How does an antibody grip a surface crowded with charge? The target, a bacterial carboxymuconolactone decarboxylase-like domain-containing protein, presents a largely helical site where lysines, arginines and glutamates surround small hydrophobic patches. A binder must compensate for the water it strips from those charges while fitting the nonpolar surfaces between them. All structures and binding outcomes here are computed estimates, and none has been measured.

Target sequence: MKKKLPSRYEKFRKDFPAVMDAYEKLGKNCIGAGPLSKKECALVKLGIAVGAGHEGAVHAHTRRALEAGIKPSEIKHAVLMATTTIGFPRMMAALSWADDVLCKCECGCDSKK

Starting antibody Fv: VH: QVQLQQSRAELARPGASVKMSCKASGYSLDNARIQWVKQRPGQALEWIGYIDAWDDETKNNQKFKDKATLTADKSSSTAYMQLSSLTSDDSAVYYCARRKELDIYWGQGTTLTVSS VL: DIVLTQSPAILSVTPGDSVSLSCRASQSIGEDLHWYQQRSHESPRLLITYASIRASGIPSRFSGNGSGTDFTLNINSVETEDFGMYFCQQDHNDIATFGGGTKLEIK

Residues are numbered sequentially along each chain, without an antibody numbering scheme. Each candidate is built from the best design so far and compared with it.

## Candidate 1

What do heavy-chain Asn31Tyr and light-chain Ile53Tyr do? Together they are predicted to be helpful, and both are kept.

Heavy-chain Asn31 only grazes the target, whereas tyrosine packs against target Arg64. Light-chain Ile53 brushes target Leu102, while its replacement rests on target Pro72 and hydrogen-bonds to Lys76. Tyrosine's broad ring and polar tip plausibly suit these mixed surfaces. Nearby, the salt bridge to target Lys71 passes from light-chain Asp91 to Asp32.

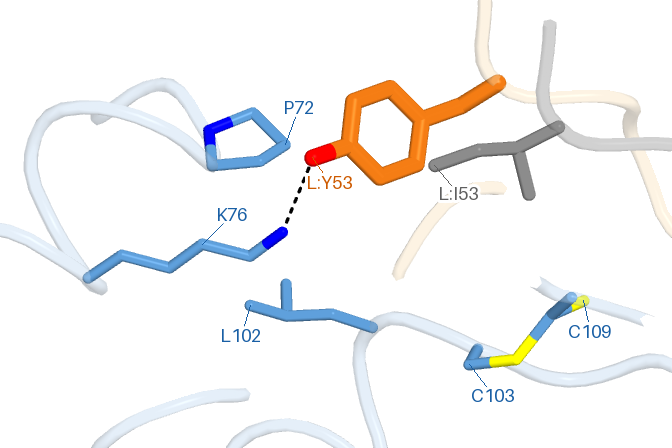
Light-chain Ile53Tyr near target Pro72, Lys76 and Leu102, with the old side chain gray, the new one orange and target residues blue. Only one of the repeated predictions is pictured each time, with dashes for its possible hydrogen bonds; some don't hold up in repeat predictions, and the text doesn't count them.

## Candidate 2

How does heavy-chain Asp52Tyr/Glu57Trp fare? It is predicted to be very harmful and is dropped.

Both original carboxylates form salt bridges with target Lys38. The aromatic replacements yield no reliable binding pose, so their contacts are unknown. Lost charge pairing and added bulk are both plausible causes.

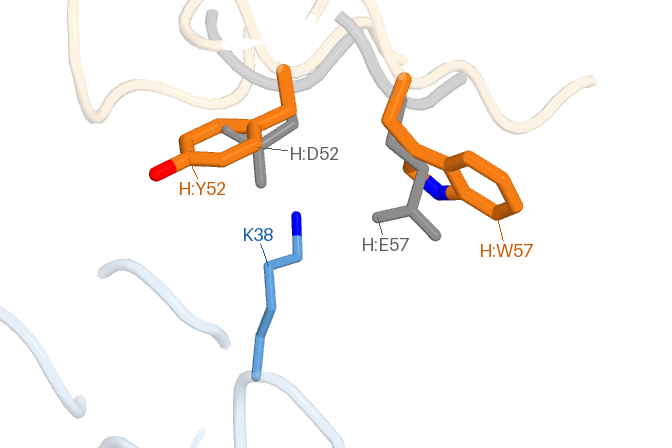
Heavy-chain Asp52Tyr/Glu57Trp laid onto the earlier design's pose, beside target Lys38.

## Candidate 3

What follows from heavy-chain Asp30Thr/Leu102Met? The pair is predicted to be helpful and becomes the best design so far.

Heavy-chain Asp30 pairs with target Arg13 but also sits near the like-charged Glu24. Threonine gives up both attraction and repulsion, scarcely reaching either residue. Heavy-chain Met102 keeps leucine's packing on target Leu66 and Leu102 and adds Pro72, suggesting that a flexible, unbranched side chain fits this hydrophobic patch.

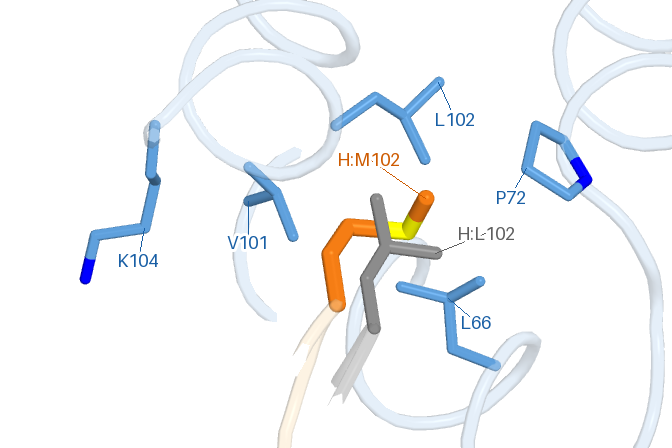
Heavy-chain Leu102Met among target Leu66, Pro72 and Leu102.

## Candidate 4

What is the effect of heavy-chain Thr30Asn/Tyr31Lys? The prediction is harmful, so neither mutation stays.

Asparagine, like threonine, makes only glancing contact with target Arg13 and Glu24. Lysine still packs on target Arg64, but puts a positive charge beside it where tyrosine was neutral. That repulsion is the likelier explanation.

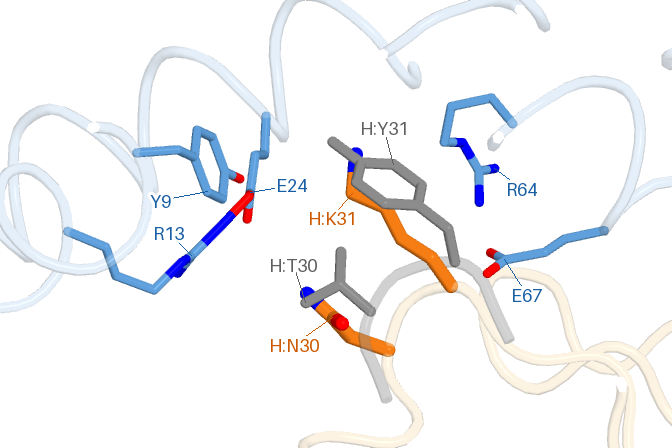
Heavy-chain Thr30Asn/Tyr31Lys near target Arg13, Glu24 and Arg64.

## Candidate 5

What happens with heavy-chain Tyr31Asp and light-chain Ser52Asp? This combination is predicted to be harmful and is set aside.

Despite its opposite charge, heavy-chain Asp31 forms no salt bridge with target Arg64. It loses tyrosine's packing and merely skims target Glu67, perhaps because it is too short. Heavy-chain Arg33 also stops packing on target Ala68, though other contacts form with Glu67. Light-chain position 52 has no lasting target contact in either form.

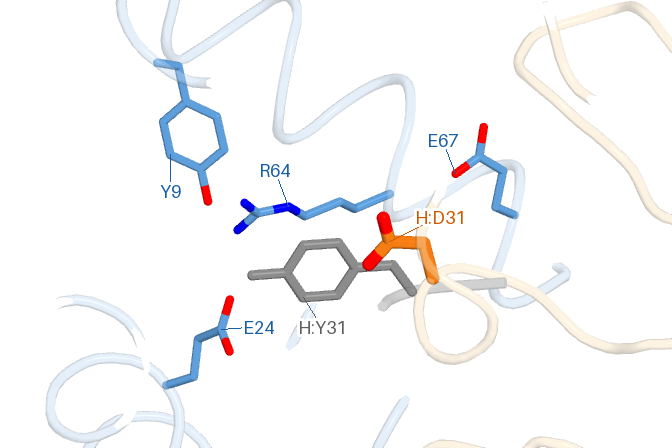
Heavy-chain Tyr31Asp near target Arg64 and Glu67.

## Candidate 6

Where do heavy-chain Arg99Tyr and light-chain Arg54Ile lead? They are predicted to be strongly harmful, and both arginines remain.

Heavy-chain Arg99 packs on target Leu66, and light-chain Arg54 on target Cys107. Their replacements only brush target Glu67 and Cys105, respectively. Arginine's long side chain may supply useful reach and packing even without a salt bridge. Light-chain Asp91 regains its bonds to target Lys71, apparently without making up the loss.

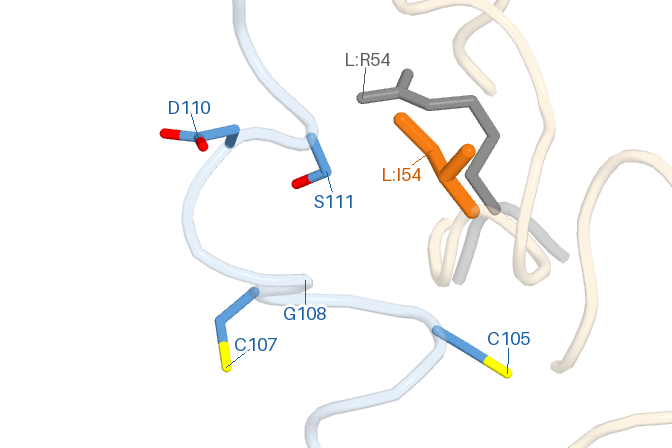
Light-chain Arg54Ile near target Cys105 and Cys107.

## Candidate 7

What if heavy-chain Met102Leu and light-chain Tyr53Ile restore the starting residues? The reversal is predicted to be harmful and is discarded.

Leucine keeps target Leu66 and Leu102 but trades Pro72 for Lys104. Isoleucine loses the hydrogen bond to target Lys76 and hardly meets Pro72. Both mutations loosen contact with that proline, which suggests that covering it matters, though their effects cannot be separated.

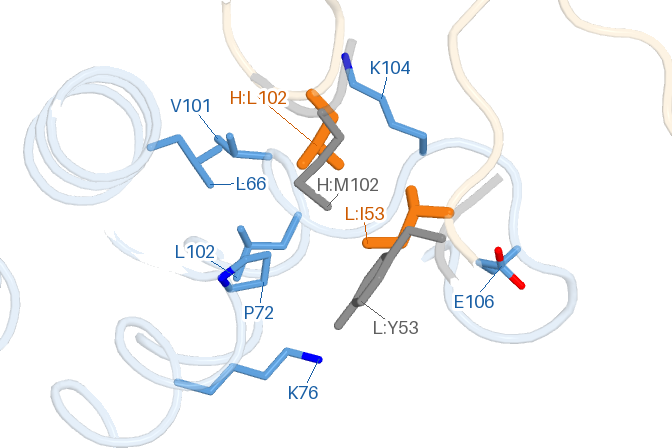
Heavy-chain Met102Leu and light-chain Tyr53Ile around target Leu66, Pro72 and Lys76.

## Candidate 8

What comes of heavy-chain Arg33Lys/Asp52Gly with light-chain Ala55Met? The set is predicted to be very harmful and goes no further.

Heavy-chain Arg33 packs on target Ala68 and hydrogen-bonds to its backbone, heavy-chain Asp52 pairs with target Lys38, and light-chain Ala55 grazes target Cys105. The variant has no trustworthy pose. Glycine necessarily forfeits the salt bridge, and lysine may not reproduce arginine's bonding geometry, but no single mutation can be blamed.

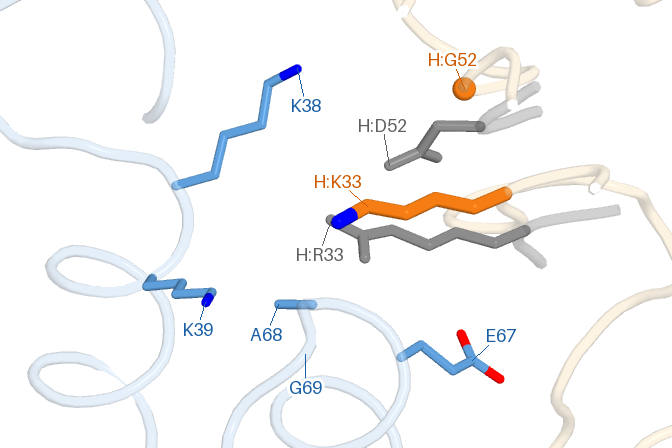
Heavy-chain Arg33Lys/Asp52Gly near target Lys38 and Ala68.

## Candidate 9

How does the interface respond to heavy-chain Arg98Tyr/Arg99Asp? A strongly harmful effect is predicted, and the pair is rejected.

Heavy-chain Arg98 forms a salt bridge with target Glu67, while its neighbor Arg99 lies against target Leu66. No dependable pose emerges after mutation. Removing the glutamate's partner while adding a negative charge nearby probably makes this loop a poor electrostatic match.

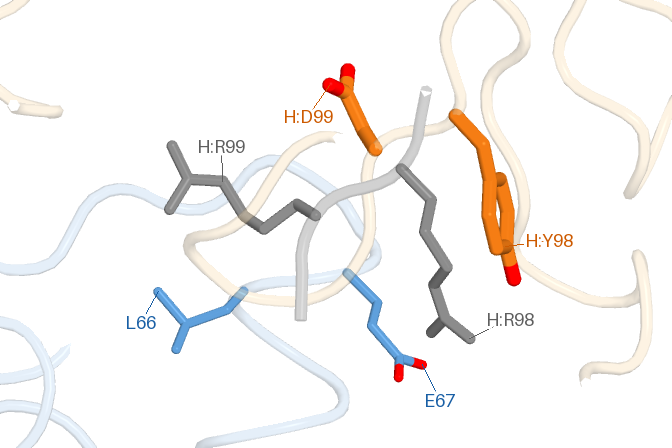
Heavy-chain Arg98Tyr/Arg99Asp beside target Leu66 and Glu67.

## Candidate 10

What do heavy-chain Thr30Tyr/Lys100Tyr and light-chain Gly30Glu bring? They are predicted to be helpful, and all carry forward.

Where threonine hardly reached, heavy-chain Tyr30 packs on target Glu24 and hydrogen-bonds to its backbone. Heavy-chain Lys100, initially paired with target Glu67, has no stable contact by this stage, and tyrosine instead packs on target Arg63. Light-chain Glu30 adds packing and a salt bridge to target Lys71, where glycine offered nothing. Each mutation engages an underused position, so all may contribute.

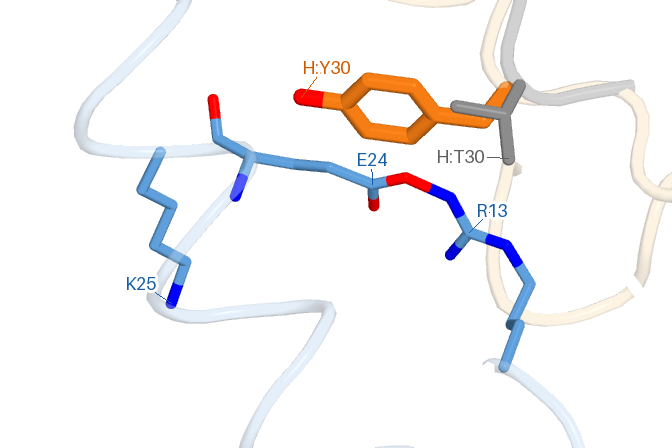
Heavy-chain Thr30Tyr near target Arg13 and Glu24.

## Candidate 11

What changes with heavy-chain Tyr30His and light-chain Tyr50Phe? They are predicted to be harmless, but with no clear gain, the best design so far stands.

Histidine loses the backbone hydrogen bond yet packs on target Arg13 and Glu24. Phenylalanine preserves tyrosine's packing on target Lys71 and Pro72 and adds Leu66. At these positions, the rings may matter more than the hydroxyls.

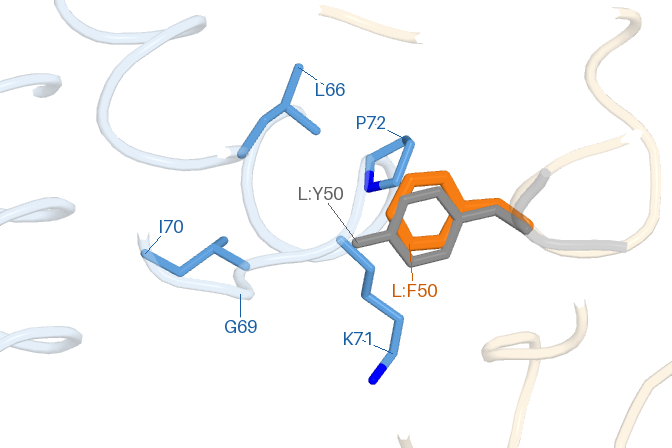
Light-chain Tyr50Phe beside target Leu66, Lys71 and Pro72.

## Candidate 12

What does heavy-chain Arg33Gly/Tyr100Leu do? It is predicted to be severely harmful and is not kept.

Glycine removes arginine's packing and backbone hydrogen bond at target Ala68, along with its like-charge proximity to Lys38. Leucine loses tyrosine's packing on target Arg63 and just skims Glu67. The pose shifts, and light-chain Asp32 stops packing on target Lys71, suggesting that one or both original side chains help seat the antibody.

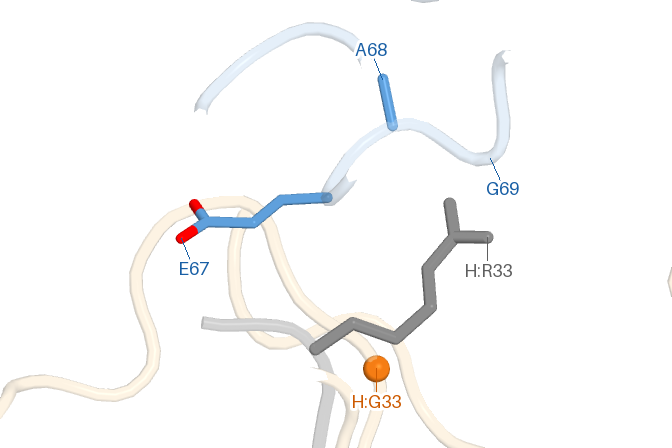
Heavy-chain Arg33Gly near target Glu67, Ala68 and Gly69.

## Candidate 13

How does heavy-chain Tyr31Phe/Arg99Leu compare? It is predicted to be harmful, leaving the best design so far unchanged.

Phenylalanine still packs on target Arg64, and leucine keeps target Leu66 while adding Glu67, so their own contacts do not explain the result. Heavy-chain Arg33, however, loses its hold on target Ala68, which may be the indirect cost.

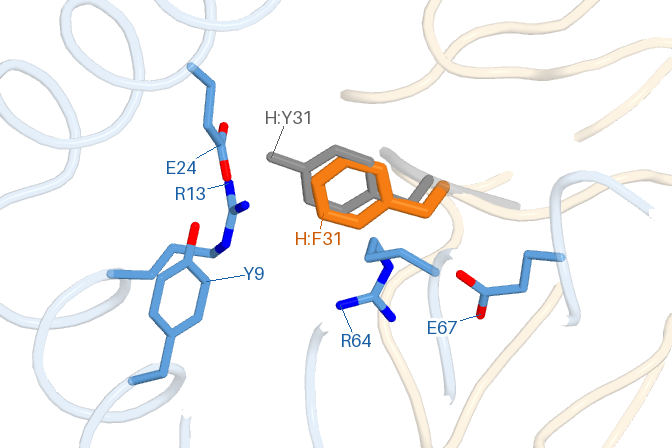
Heavy-chain Tyr31Phe near target Arg64 and Glu67.

## Candidate 14

What results from heavy-chain Tyr27Leu/Tyr31Ile with light-chain Asp32Glu? These mutations are predicted to be harmful and are left behind.

Leucine gives up tyrosine's faint contact with target Pro6 and Glu10, and isoleucine loses the packing on target Arg64. Light-chain Glu32 preserves aspartate's packing and salt bridge with target Lys71. The missing ring at heavy-chain position 31 is therefore the leading suspect.

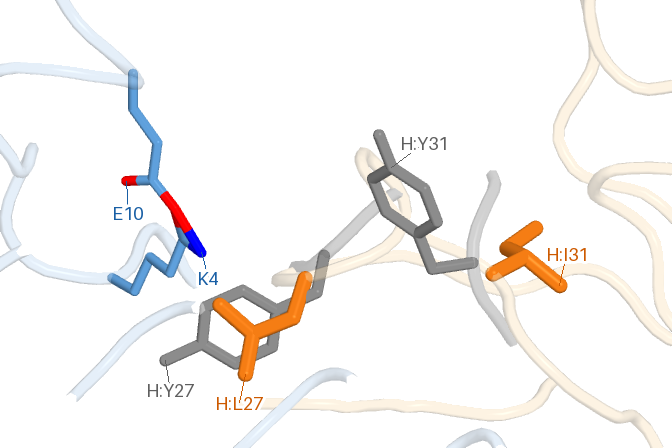
Heavy-chain Tyr27Leu/Tyr31Ile with target Lys4 and Glu10, the old binder laid onto the new pose.

## Candidate 15

What is the outcome of heavy-chain Tyr27Phe/Tyr100Val/Glu101Tyr? The combination is predicted to be very harmful and is dropped.

Heavy-chain position 27 remains peripheral, while valine loses tyrosine's packing on target Arg63. Heavy-chain Glu101 packs on target Arg63 and Val101 and forms salt bridges with Arg63 and Lys104. Its replacement packs on target Pro6, Arg63 and Glu67 but cannot pair charges, which probably contributes to the loss. Light-chain Glu31 also loses contact with target Lys71 and Ser73.

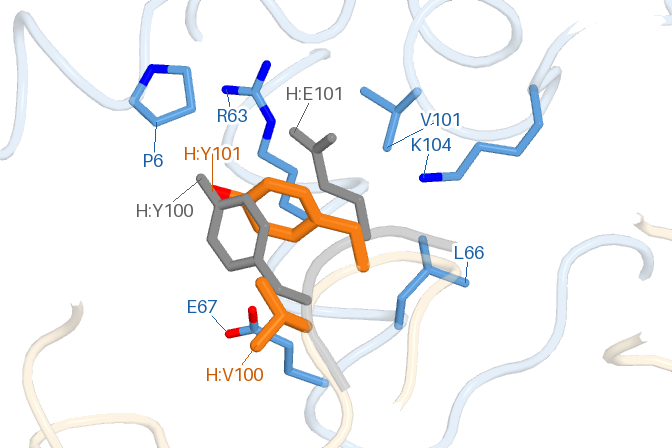
Heavy-chain Tyr100Val/Glu101Tyr near target Arg63, Glu67 and Lys104.

## The resulting design

Candidate 10 is the best overall, with a confidently modelled interface and predicted binding far better than the start. It carries heavy-chain Asp30Tyr/Asn31Tyr/Lys100Tyr/Leu102Met and light-chain Gly30Glu/Ile53Tyr.

Final sequence: VH: QVQLQQSRAELARPGASVKMSCKASGYSLYYARIQWVKQRPGQALEWIGYIDAWDDETKNNQKFKDKATLTADKSSSTAYMQLSSLTSDDSAVYYCARRYEMDIYWGQGTTLTVSS VL: DIVLTQSPAILSVTPGDSVSLSCRASQSIEEDLHWYQQRSHESPRLLITYASYRASGIPSRFSGNGSGTDFTLNINSVETEDFGMYFCQQDHNDIATFGGGTKLEIK

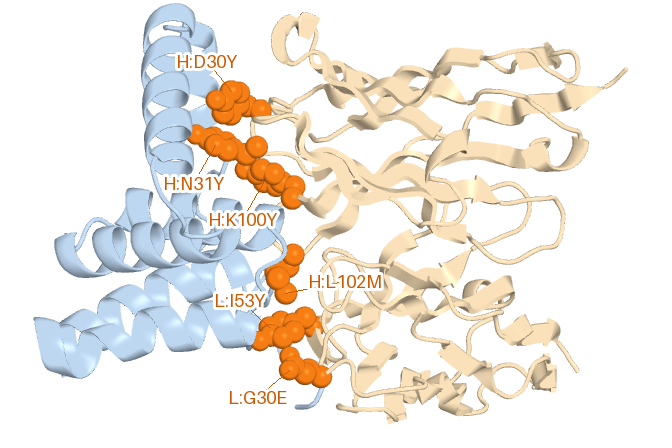
The final complex, with the target pale blue, the binder pale orange and side chains that differ from the start as orange spheres.

## What this target wants

Because the mutations came in groups, preferences at single positions are inferences. The predictions favor carboxylates facing the target's positive charges: heavy-chain Asp52, Asp55 and Glu57 at Lys38, heavy-chain Glu101 at Arg63 and Lys104, and light-chain Glu30 and Asp32 at Lys71. They also favor heavy-chain arginines at positions 33, 98 and 99, which meet target Ala68, Glu67 and Leu66, respectively.

For packing, they favor tyrosine at heavy-chain positions 31 and 100, against target Arg64 and Arg63, and a ring at heavy-chain position 30, against target Glu24. Around target Leu66 and Pro72, they favor heavy-chain Met102, light-chain Tyr53 and an aromatic at light-chain position 50.

They disfavor trading salt bridges for aromatic bulk, placing a charge at heavy-chain position 31, and replacing the heavy-chain tyrosines that pack on target arginines with smaller aliphatic side chains.